# Reading an Antibody Interface: A Peptidoglycan-Binding Domain Protein as Target

The target is a peptidoglycan-binding domain-containing protein from Azospirillum.

Target sequence: MWQPTSNPSPQPQAVVAPDGDDADRIRQIQAIVGVPQDGHYGPVTHAAVVSWQGAHFLRADGIVGPITAKAMGLR

Starting antibody, heavy and light chains, each numbered sequentially from its own first residue: VH: QVHLVQSGSELKKPGASVKVSCKASGYTFTRHSIKWVRQAPGQGLEWMGWIFPGTRAPAYAQGFTGRFVFSLDTSVDTAFLEISSLKTEDTGIYYCATMLFSINLVTGKYNGEYDVWGRGTLVTVSS VL: QSVLTQPPSASGTPGQSVNISCSGSSSNIGRNNVYWYQQLPGTAPKLLIYRNNQRPSGVPDRFSGSKSDTSASLAISGLRSEDEADYYCATGDTDGAVQLFGGGTKLTVL

The predicted pose of the binder on its target:
């Protein structure tokens, strides 16, 4: 039985809170688009990416794919 | 309050180089890209590309990937366009521009979007 | 290769409405936002419309933008003599890998 993890149990270590390459990359994206850098690609981050892409004549789909990442200076 | 101040006109011979500056003030320089646009005499606007100061990443439009270099000095909030091996076809007005916005931290949507342009820098390449 | 086509000129009399078209393709207008710029004689361009149909602060509501499939339109209602300018559409192509301006439309107000 799948149990929902509503546990925000932030382990006290920095490794847990900012864990994984994905979370670090999401925080980089969040810094670029000007939203809180919580490492969570939620609705606010998505909307900010859409707006950033539009301001740069990119396809404004809210997805940081290869073209958007290159424009942002990410690899 | 927001300004992009461009360097003055340039008169150059073919084969020389030129470096146009674009000094920004009144906003957070690292948040917004500097876009470069060329306009040859009597012609329309031509998109050259941009540079994003937050990561220093440039993006060049097709046709501008060779002799054209975008650069930055973030210590003085200034962007540069350098054109090497100048040709008479490079004659024109070179604009820098940025699109400014505020962000709604609840929705993530940009609002109040507007642009700011420099006055342009005339580069004349003549033998 | 990728081109945004605008009529080279348009005209109207004060108080009329005019539309300026911008024709593109599925790879540019069809999948990317459209922007419109006004360039008054001897001045830098100014953004009139962003993201298809949005107006920056300070742009009067008699300027409006729309897009359908692979084309876009700038509508100017209640024409005034100060609207005499060049108008450019712009968009990205191939998911923004290429950026384009239209050739421009010179609007004359009689």
């Amino acid at each position: 039985m799948w149990q929902p993890t509503s546990n925000p149990s932030p382990q006290p270590q920095a490794v847990v809170a900012p864990d994984g390459d994905d979370a670090d990359r999401i925080r980089q994206i969040q810094a670029i688009v000007g939203v809180p850098q919580d490492g969570h690609y939620g609705p606010v981050t998505h909307a900010a990416v859409v707006s950033w892409q539009g301001a740069h004549f990119l396809r404004a789909d809210g997805i940081v794919g290869p073209i958007t990442a290159k424009a942002m200076g990410l690899r | 309050q927001v300004h992009l101040v461009q360097s003055g006109s340039e008169l150059k011979k073919p084969g020389a180089s030129v470096k146009v500056s674009c000094k920004a003030s009144g906003y957070t320089f690292t948040r917004h890209s500097i876009k470069w646009v060329r306009q040859a005499p009597g012609q329309g606007l031509e998109w050259m590309g941009w540079i994003f100061p937050g990561t220093r990443a440039p993006a060049y439009a097709q046709g501008f990937t060779g002799r054209f270099v975008f650069s930055l000095d973030t210590s003085v909030d200034t962007a540069f366009l350098e054109i090497s091996s100048l040709k008479t076809e490079d004659t024109g007005i070179y604009y820098c521009a940025t699109m400014l916005f505020s962000i709604n931290l609840v929705t993530g949507k940009y609002n109040g979007e507007y642009d700011v342009w420099g006055r342009g820098t005339l580069v004349t390449v003549s033998s | 290769q990728s081109v945004l086509t605008q009529p080279p000129s348009a005209s109207g009399t004060p108080g009329q409405s005019v539309n300026i078209s911008c024709s593109g393709s599925s790879s540019n207008i069809g999948r990317n936002n459209v922007y419109w710029y006004q360039q008054l004689p001897g001045t830098a361009p100014k953004l009139l419309i962003y993201r298809n149909n949005q107006r920056p602060s300070g742009v009067p509501d008699r300027f409006s933008g729309s897009k359908s499939d692979t084309s876009a339109s700038l509508a100017i209602s209640g024409l005034r003599s100060e609207d005499e300018a060049d108008y450019y559409c712009a968009t990205g192509d191939t998911d923004g890998a290429v950026q384009l301006f239209g050739g421009g439309t010179k609007l004359t107000v009689l």

Every structure and every verdict on binding below was computed; nothing was measured at the bench.

## Round 1: light-chain A97I

Light-chain A97 sits in CDR-L3. In the starting design its small methyl side chain made no steady contact with the target. The substitution put a larger, branched hydrophobic side chain there.

With A97I in place, the starting design was predicted to remain the better binder, so it stayed the best design so far. The modelled isoleucine did reach the target, packing against L58 and I67. Those contacts suit its greasy character, so they don't explain the result.

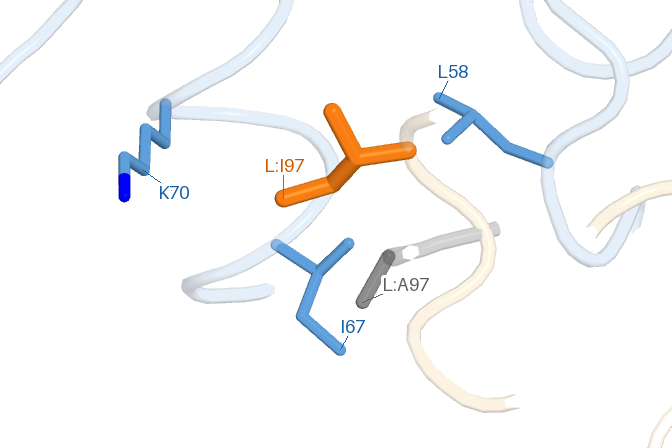
Light-chain A97I near target residues L58, I67 and K70, with the old side chain in gray, the new one in orange and the target in blue. Throughout, dashed lines are the polar contacts of just the one model drawn; the text counts only contacts that most of the models share.

## Round 2: heavy-chain R31K + T107S, light-chain G92L

These three positions all lay at the edge of contact. Heavy-chain R31, in CDR-H1, brushed target A31, I32 and G34. Heavy-chain T107, in CDR-H3, skimmed P43, V44 and A47, and light-chain G92, in CDR-L3, came near F57.

The triple variant was predicted to show weaker binding than the best design so far, which was kept. The model gave no reliable placement for the new side chains, so the cause stays open. R31K and T107S are both mild changes, while G92L adds real bulk, but nothing here separates the three.

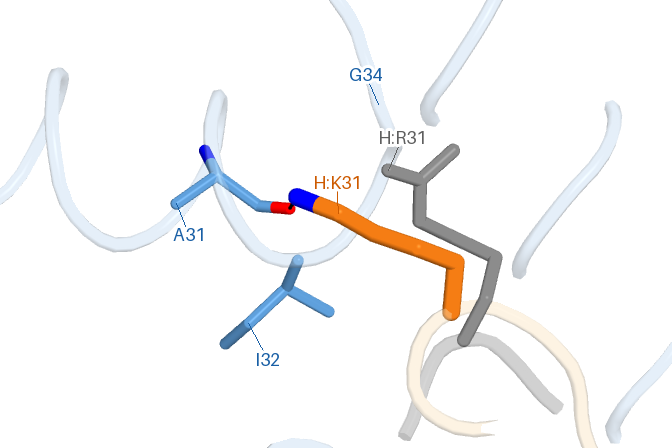
Heavy-chain R31K beside target residues A31, I32 and G34.

## Round 3: heavy-chain S33V, light-chain R51S + G96A + A97I

Heavy-chain S33, in CDR-H1, hydrogen-bonded to target H56 and packed against it. Light-chain R51, in CDR-L2, hydrogen-bonded to target S51. In CDR-L3, G96 only grazed L58, and A97 had no steady partner.

Together, the four substitutions were expected to lower affinity for the target by a wide margin, and the starting design remained the best. The new interface couldn't be read with any certainty. One plausible factor is that valine can't replace the hydrogen bond from serine's side chain, though the light-chain changes may have contributed.

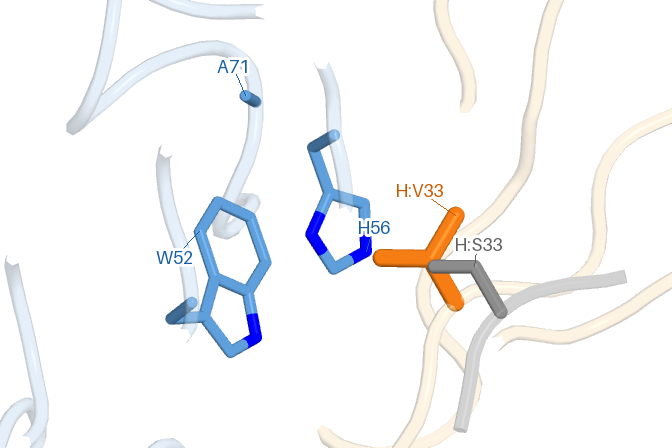
Heavy-chain S33V near target residues W52, H56 and A71.

## Round 4: heavy-chain L105I + G108P, light-chain G92L + D95L

Heavy-chain L105 and G108 both belong to CDR-H3. L105 lightly touched target G34, V35, P36 and V44, while G108 shared a backbone-to-backbone hydrogen bond with A48. In CDR-L3, G92 sat near F57 and D95 near I67.

In the model, this combination appeared to impair binding to the target, and the best design so far was unchanged. No dependable set of new contacts emerged. Proline restricts the backbone far more than glycine does, so G108P may have disturbed the loop, though the other three changes could have contributed.

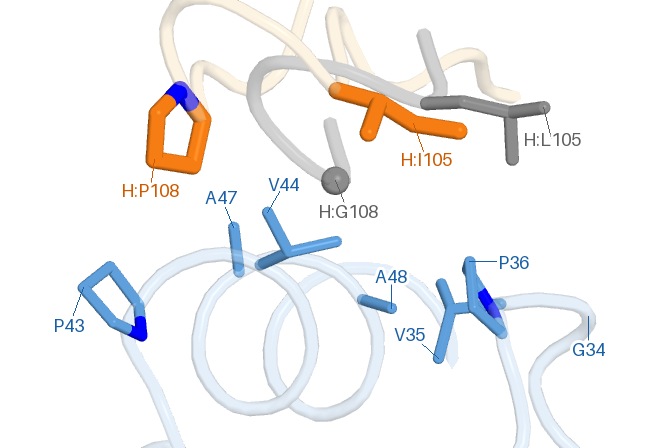
Heavy-chain L105I and G108P around target residues V35, P36, V44 and A48.

## Round 5: heavy-chain T55R, light-chain N33L + D95F + A97L

Heavy-chain T55, in CDR-H2, packed on target I32 and M72, and its side chain hydrogen-bonded to the backbone of M72. Light-chain N33, in CDR-L1, lightly touched G54 and A60. D95 came close to I67, and A97 made no steady contact.

For this four-part change, the prediction was a looser hold on the target, so the starting design stayed in place. The model left the new contacts unresolved. Arginine is much longer than threonine and carries a charge, which may sit poorly where a compact side chain had met I32 and M72. The three light-chain changes confound that reading.

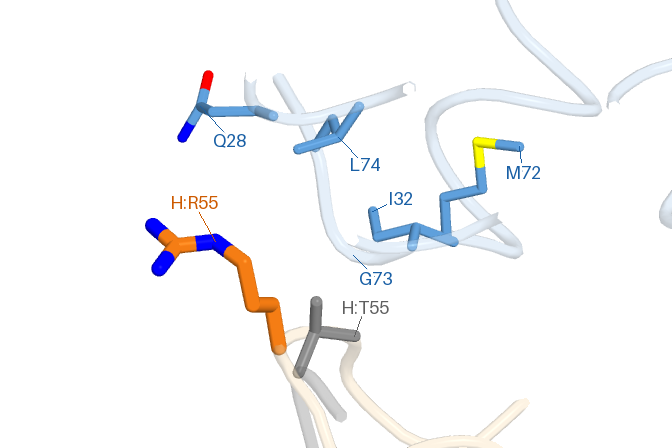
Heavy-chain T55R, laid onto the earlier pose, near target residues I32, M72 and G73.

## Round 6: light-chain Y35V + G92Y + D95P + G96S

Light-chain Y35, in CDR-L1, hydrogen-bonded to the backbone of target G54 and packed on F57. The other three positions are in CDR-L3, where G92 lay near F57, D95 near I67 and G96 near L58, all with only light contact.

With these substitutions, the best design so far was predicted to be matched, not beaten, and it was retained. V35 still packed on F57 but lost the hydrogen bond, while Y92 packed on F57, L58 and A71. The binder also shifted, giving up heavy-chain T55's contacts with I32 and M72 while light-chain R31 and N32 gained some. The gains and losses may have roughly cancelled.

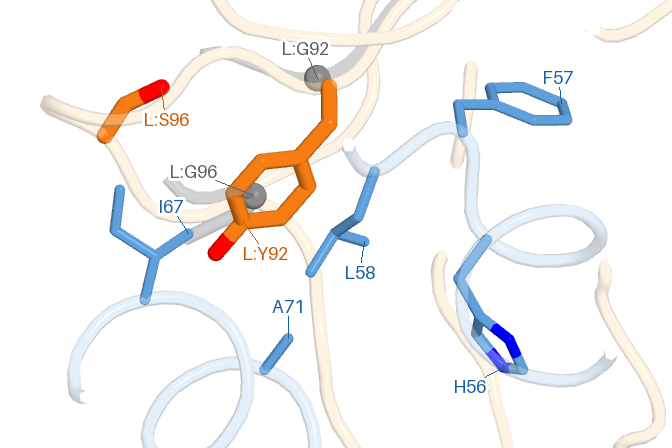
Light-chain G92Y and G96S near target residues F57, L58 and A71, with the old binder laid onto the new pose.

## Round 7: heavy-chain S33L + L105T + G108R, light-chain A97G

This set returned to heavy-chain S33, with its hydrogen bond to target H56, and to two CDR-H3 positions: L105, near G34 through P36 and V44, and G108, hydrogen-bonded through its backbone to A48. Light-chain A97 still had no steady target contact.

The variant was predicted to show far weaker binding than the best design so far, which therefore stood. Its new contacts could not be trusted. Leucine is larger than serine and lacks its polar group, so it may have fitted badly beside H56, but R108 also brought considerable bulk and charge.

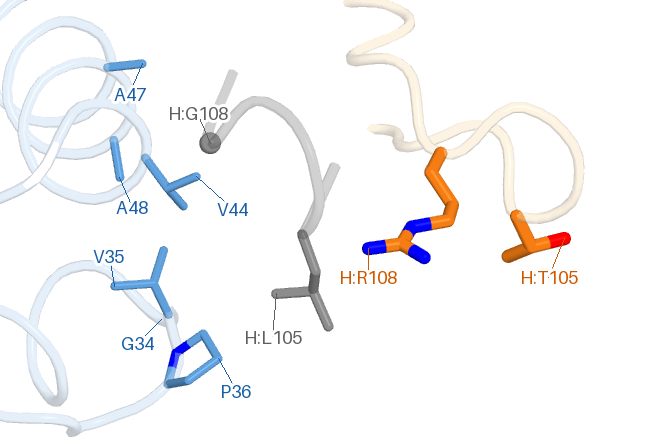
Heavy-chain L105T and G108R, laid onto the earlier pose, near target residues V35, P36, V44 and A48.

## Round 8: heavy-chain R31K + G108A + Y110L, light-chain Q99E

Heavy-chain R31 lightly touched A31, I32 and G34, and G108 held its backbone hydrogen bond to A48. Heavy-chain Y110 was busier: its side chain hydrogen-bonded to the backbone of V33, its backbone hydrogen-bonded to S51, and it packed on S51 and W52. Light-chain Q99, in CDR-L3, packed on F57.

This combination was expected to raise affinity for the target, and it became the best design so far. K31 packed on G34, A108 packed on P43 and V44, and E99 kept its contact with F57. L110 barely met S51, and heavy-chain K35 lost a hydrogen bond to the backbone of A55. The extra methyl at 108 may have helped by packing against P43 and V44, but the four effects can't be separated.

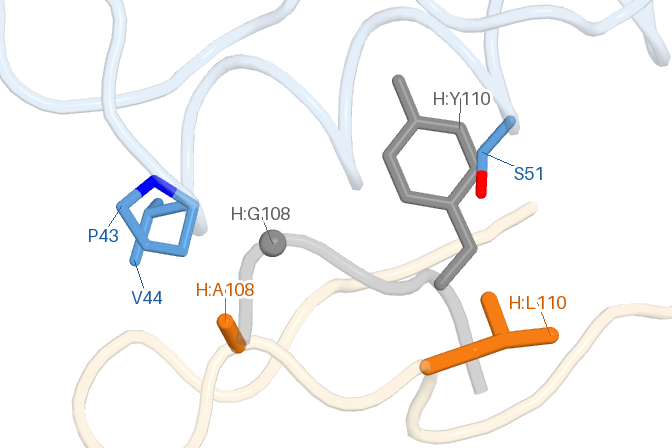
Heavy-chain G108A and Y110L near target residues P43, V44 and S51, with the old binder laid onto the new pose.

## Round 9: heavy-chain P58T + E113V, light-chain R31G

Heavy-chain P58, in CDR-H2, had no steady target contact, and E113, in CDR-H3, only brushed S51. Light-chain R31, in CDR-L1, sat close to target R59, placing two positive charges near each other.

In the model, the trio appeared to enhance binding to the target, and it became the new best design so far. T58 and V113 made no steady contacts, while G31 formed a hydrogen bond to R59 through its backbone. Removing the like-charge pair is a reasonable explanation, although the heavy-chain changes were never tested apart from it.

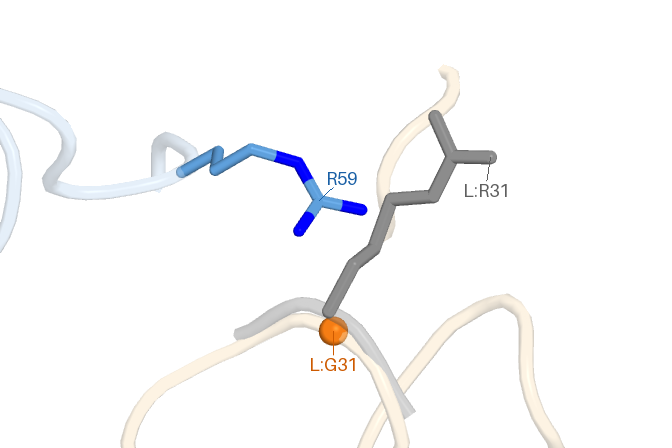
Light-chain R31G beside target residue R59.

## Round 10: heavy-chain S33R + F52Y + I103L

All three residues were in contact with the target. S33 hydrogen-bonded to H56 and packed on it. Heavy-chain F52, in CDR-H2, packed on I32 and target W52, and I103, in CDR-H3, packed on A47 and A48.

With all three changed, the binder was predicted to hold the target much more loosely, and the round 9 design remained the best. The modelled contacts were too uncertain to interpret. Since F52Y and I103L are fairly conservative, the large, charged arginine at 33 is a natural suspect, but this set alone can't settle it.

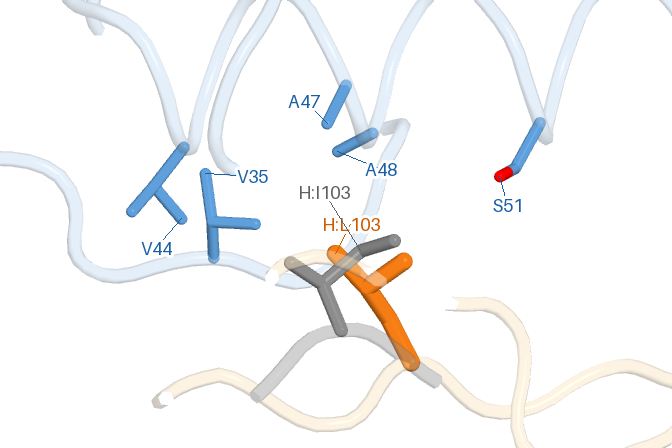
Heavy-chain I103L near target residues V44, A47 and A48.

## Round 11: light-chain G92K

Here one substitution stood alone. G92, in CDR-L3, had only light contact with target F57, and lysine gave it a long, positively charged side chain.

Against G92K, the best design so far was predicted to be much the better binder, and it was kept. K92 packed on F57 and L58, and heavy-chain K35 regained its hydrogen bond to the backbone of A55. Meanwhile, heavy-chain F101 lost its packing on A55, and light-chain A97 lost L58. Placing a charge against greasy F57 and L58 probably cost more than the added contacts returned.

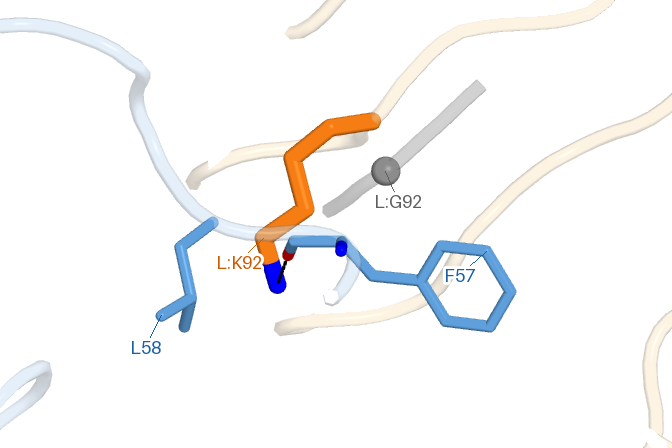
Light-chain G92K against target residues F57 and L58.

## Round 12: heavy-chain F52G + F101L, light-chain Y35R + V98F

Heavy-chain F52 packed on I32 and W52, while F101, in CDR-H3, packed on S51, W52 and A55. Light-chain Y35 hydrogen-bonded to the backbone of G54, and V98, in CDR-L3, lightly touched H56 and F57.

This variant was predicted to show far weaker binding than the round 9 design, which remained the best. No trustworthy new contacts were available. Two aromatic rings left the heavy-chain surface facing W52, and losing that packing is a likely contributor, with the light-chain changes also in play.

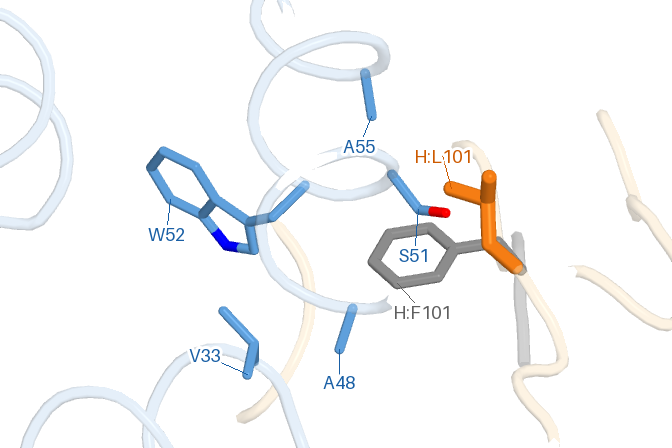
Heavy-chain F101L, laid onto the earlier pose, near target residues S51, W52 and A55.

## Round 13: heavy-chain F101Y + L110S, light-chain A97P

F101 packed on S51, W52 and A55, and heavy-chain L110 barely met S51. Light-chain A97 now packed on L58, a contact it had lacked in the starting design.

The three changes were expected to lower affinity for the target substantially, so the best design so far held its place. Y101 kept all three neighbors and S110 still skimmed S51, but P97 lost L58. The pose moved as well, and contacts from heavy-chain T55 to I32 and from light-chain R51 to S51 disappeared. These losses fit the prediction without showing which substitution caused them.

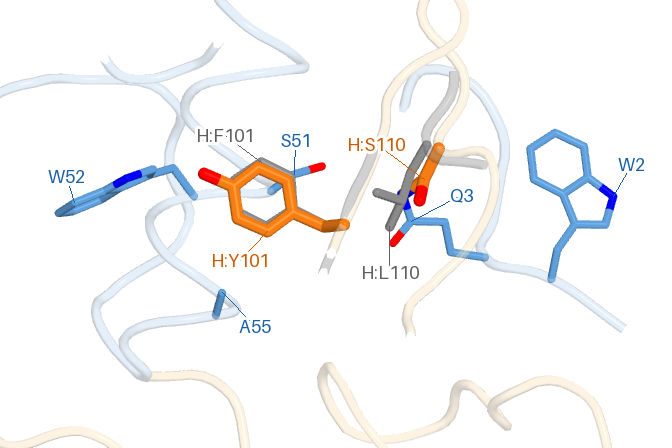
Heavy-chain F101Y and L110S near target residues S51, W52 and A55, with the old binder laid onto the new pose.

## Round 14: heavy-chain S33R

This round isolated a change seen earlier in a group. Heavy-chain S33 hydrogen-bonded to H56 and packed on it.

In the model, S33R on its own appeared to impair binding severely, leaving the round 9 design as the best. R33 actually gained a hydrogen bond to the backbone of H56 while keeping its hydrogen bond to the H56 side chain and its packing. Elsewhere, heavy-chain W50 lost H56, T55 lost I32, and light-chain R51 lost its hydrogen bond to S51. Arginine's size probably disturbed neighbors that mattered more than the extra hydrogen bond.

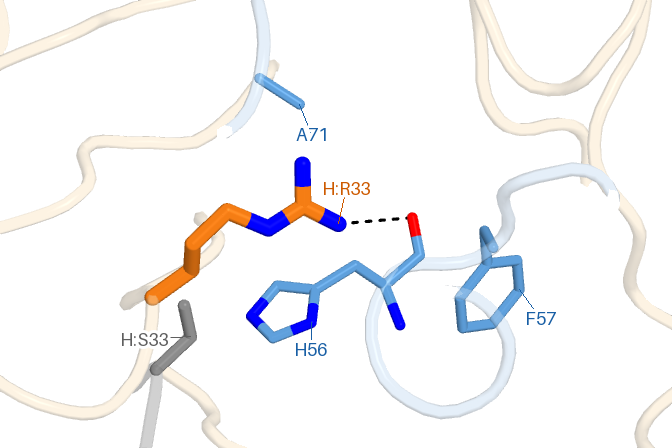
Heavy-chain S33R near target residues H56, F57 and A71.

## Round 15: light-chain A97I

The first round's substitution was now made on a changed background, in which A97 already packed on target L58.

On this binder, the prediction was a tighter hold on the target, and A97I joined the best design so far. I97 packed on L58, K70 and A71, light-chain A90 packed on F57, and heavy-chain K35 hydrogen-bonded to the backbone of A55. The larger hydrophobic side chain probably helped by covering more of the target's surface than alanine could. Why it fared differently in round 1 isn't clear from the contacts, but the surrounding design had changed.

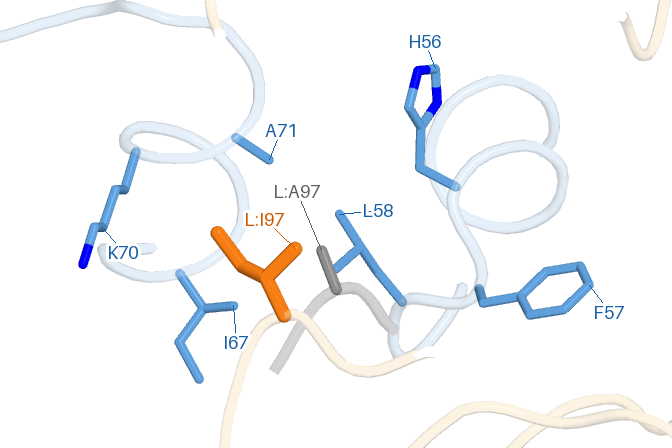
Light-chain A97I near target residues L58, K70 and A71.

## Round 16: heavy-chain A108G, light-chain G31R + I97A

This set restored the starting residues at three positions. A108 packed on P43 and V44, G31 hydrogen-bonded through its backbone to R59, and I97 packed on L58, K70 and A71.

With the three reversals made, the best design so far was predicted to be far the better binder, and it was kept. G108 barely touched V44 and A47, R31 again sat near the like charge of R59, and A97 kept only L58. Lost packing and renewed repulsion are both plausible causes, though their shares are unknown.

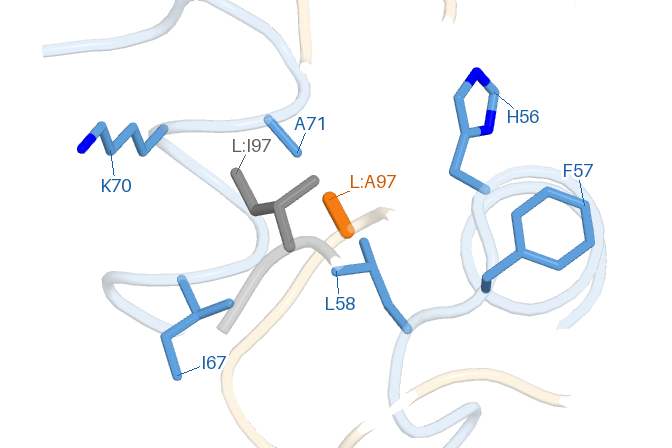
Light-chain I97A near target residues L58, K70 and A71.

## The design that came out on top

The round 15 design finished as the overall best, with predicted binding far stronger than the starting antibody's. It carries heavy-chain R31K, P58T, G108A, Y110L and E113V, plus light-chain R31G, A97I and Q99E.

Final design, heavy and light chains: VH: QVHLVQSGSELKKPGASVKVSCKASGYTFTKHSIKWVRQAPGQGLEWMGWIFPGTRATAYAQGFTGRFVFSLDTSVDTAFLEISSLKTEDTGIYYCATMLFSINLVTAKLNGVYDVWGRGTLVTVSS VL: QSVLTQPPSASGTPGQSVNISCSGSSSNIGGNNVYWYQQLPGTAPKLLIYRNNQRPSGVPDRFSGSKSDTSASLAISGLRSEDEADYYCATGDTDGIVELFGGGTKLTVL

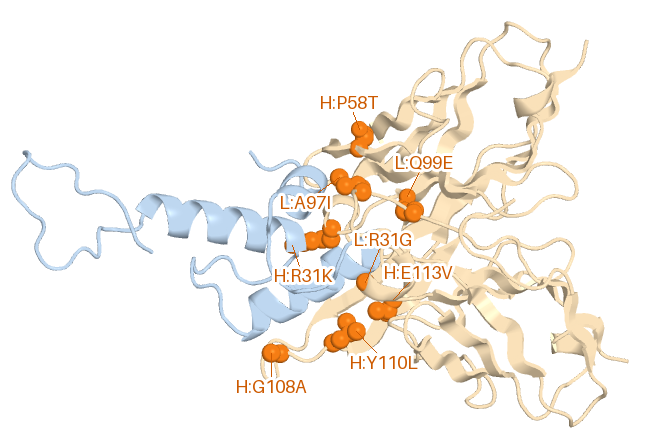
The whole final complex, with the target in pale blue, the binder in pale orange and the side chains that differ from the start as orange spheres.

## What this target wants from a binder

The predictions favor a small, polar residue at heavy-chain 33, beside H56. Arginine fared far worse there even alone, and valine and leucine appeared only in sets that did the same. They also favor phenylalanine at heavy-chain 52 and 101, around target W52, and compact threonine at 55, near I32 and M72, though alternatives there were tested only in groups.

At heavy-chain 108, alanine suits the surface formed by P43 and V44. Proline, arginine and a return to glycine all came in losing sets, so that preference is likely but not isolated.

On the light chain, the predictions favor keeping positive charge away from R59 at position 31, though that change was never tested alone, and keeping lysine out of position 92, near F57 and L58. Isoleucine at 97 is favored in the final background, but not in the starting one. Tyrosine at 35 offers both a hydrogen bond to the backbone of G54 and packing on F57, yet a set containing valine there was predicted to do equally well.

The broader lesson the predictions favor is to cover the greasy surfaces snugly, keep heavy-chain 33 small, and avoid adding bulk or charge merely to gain a contact. Several variants gained contacts and were still predicted to bind less well.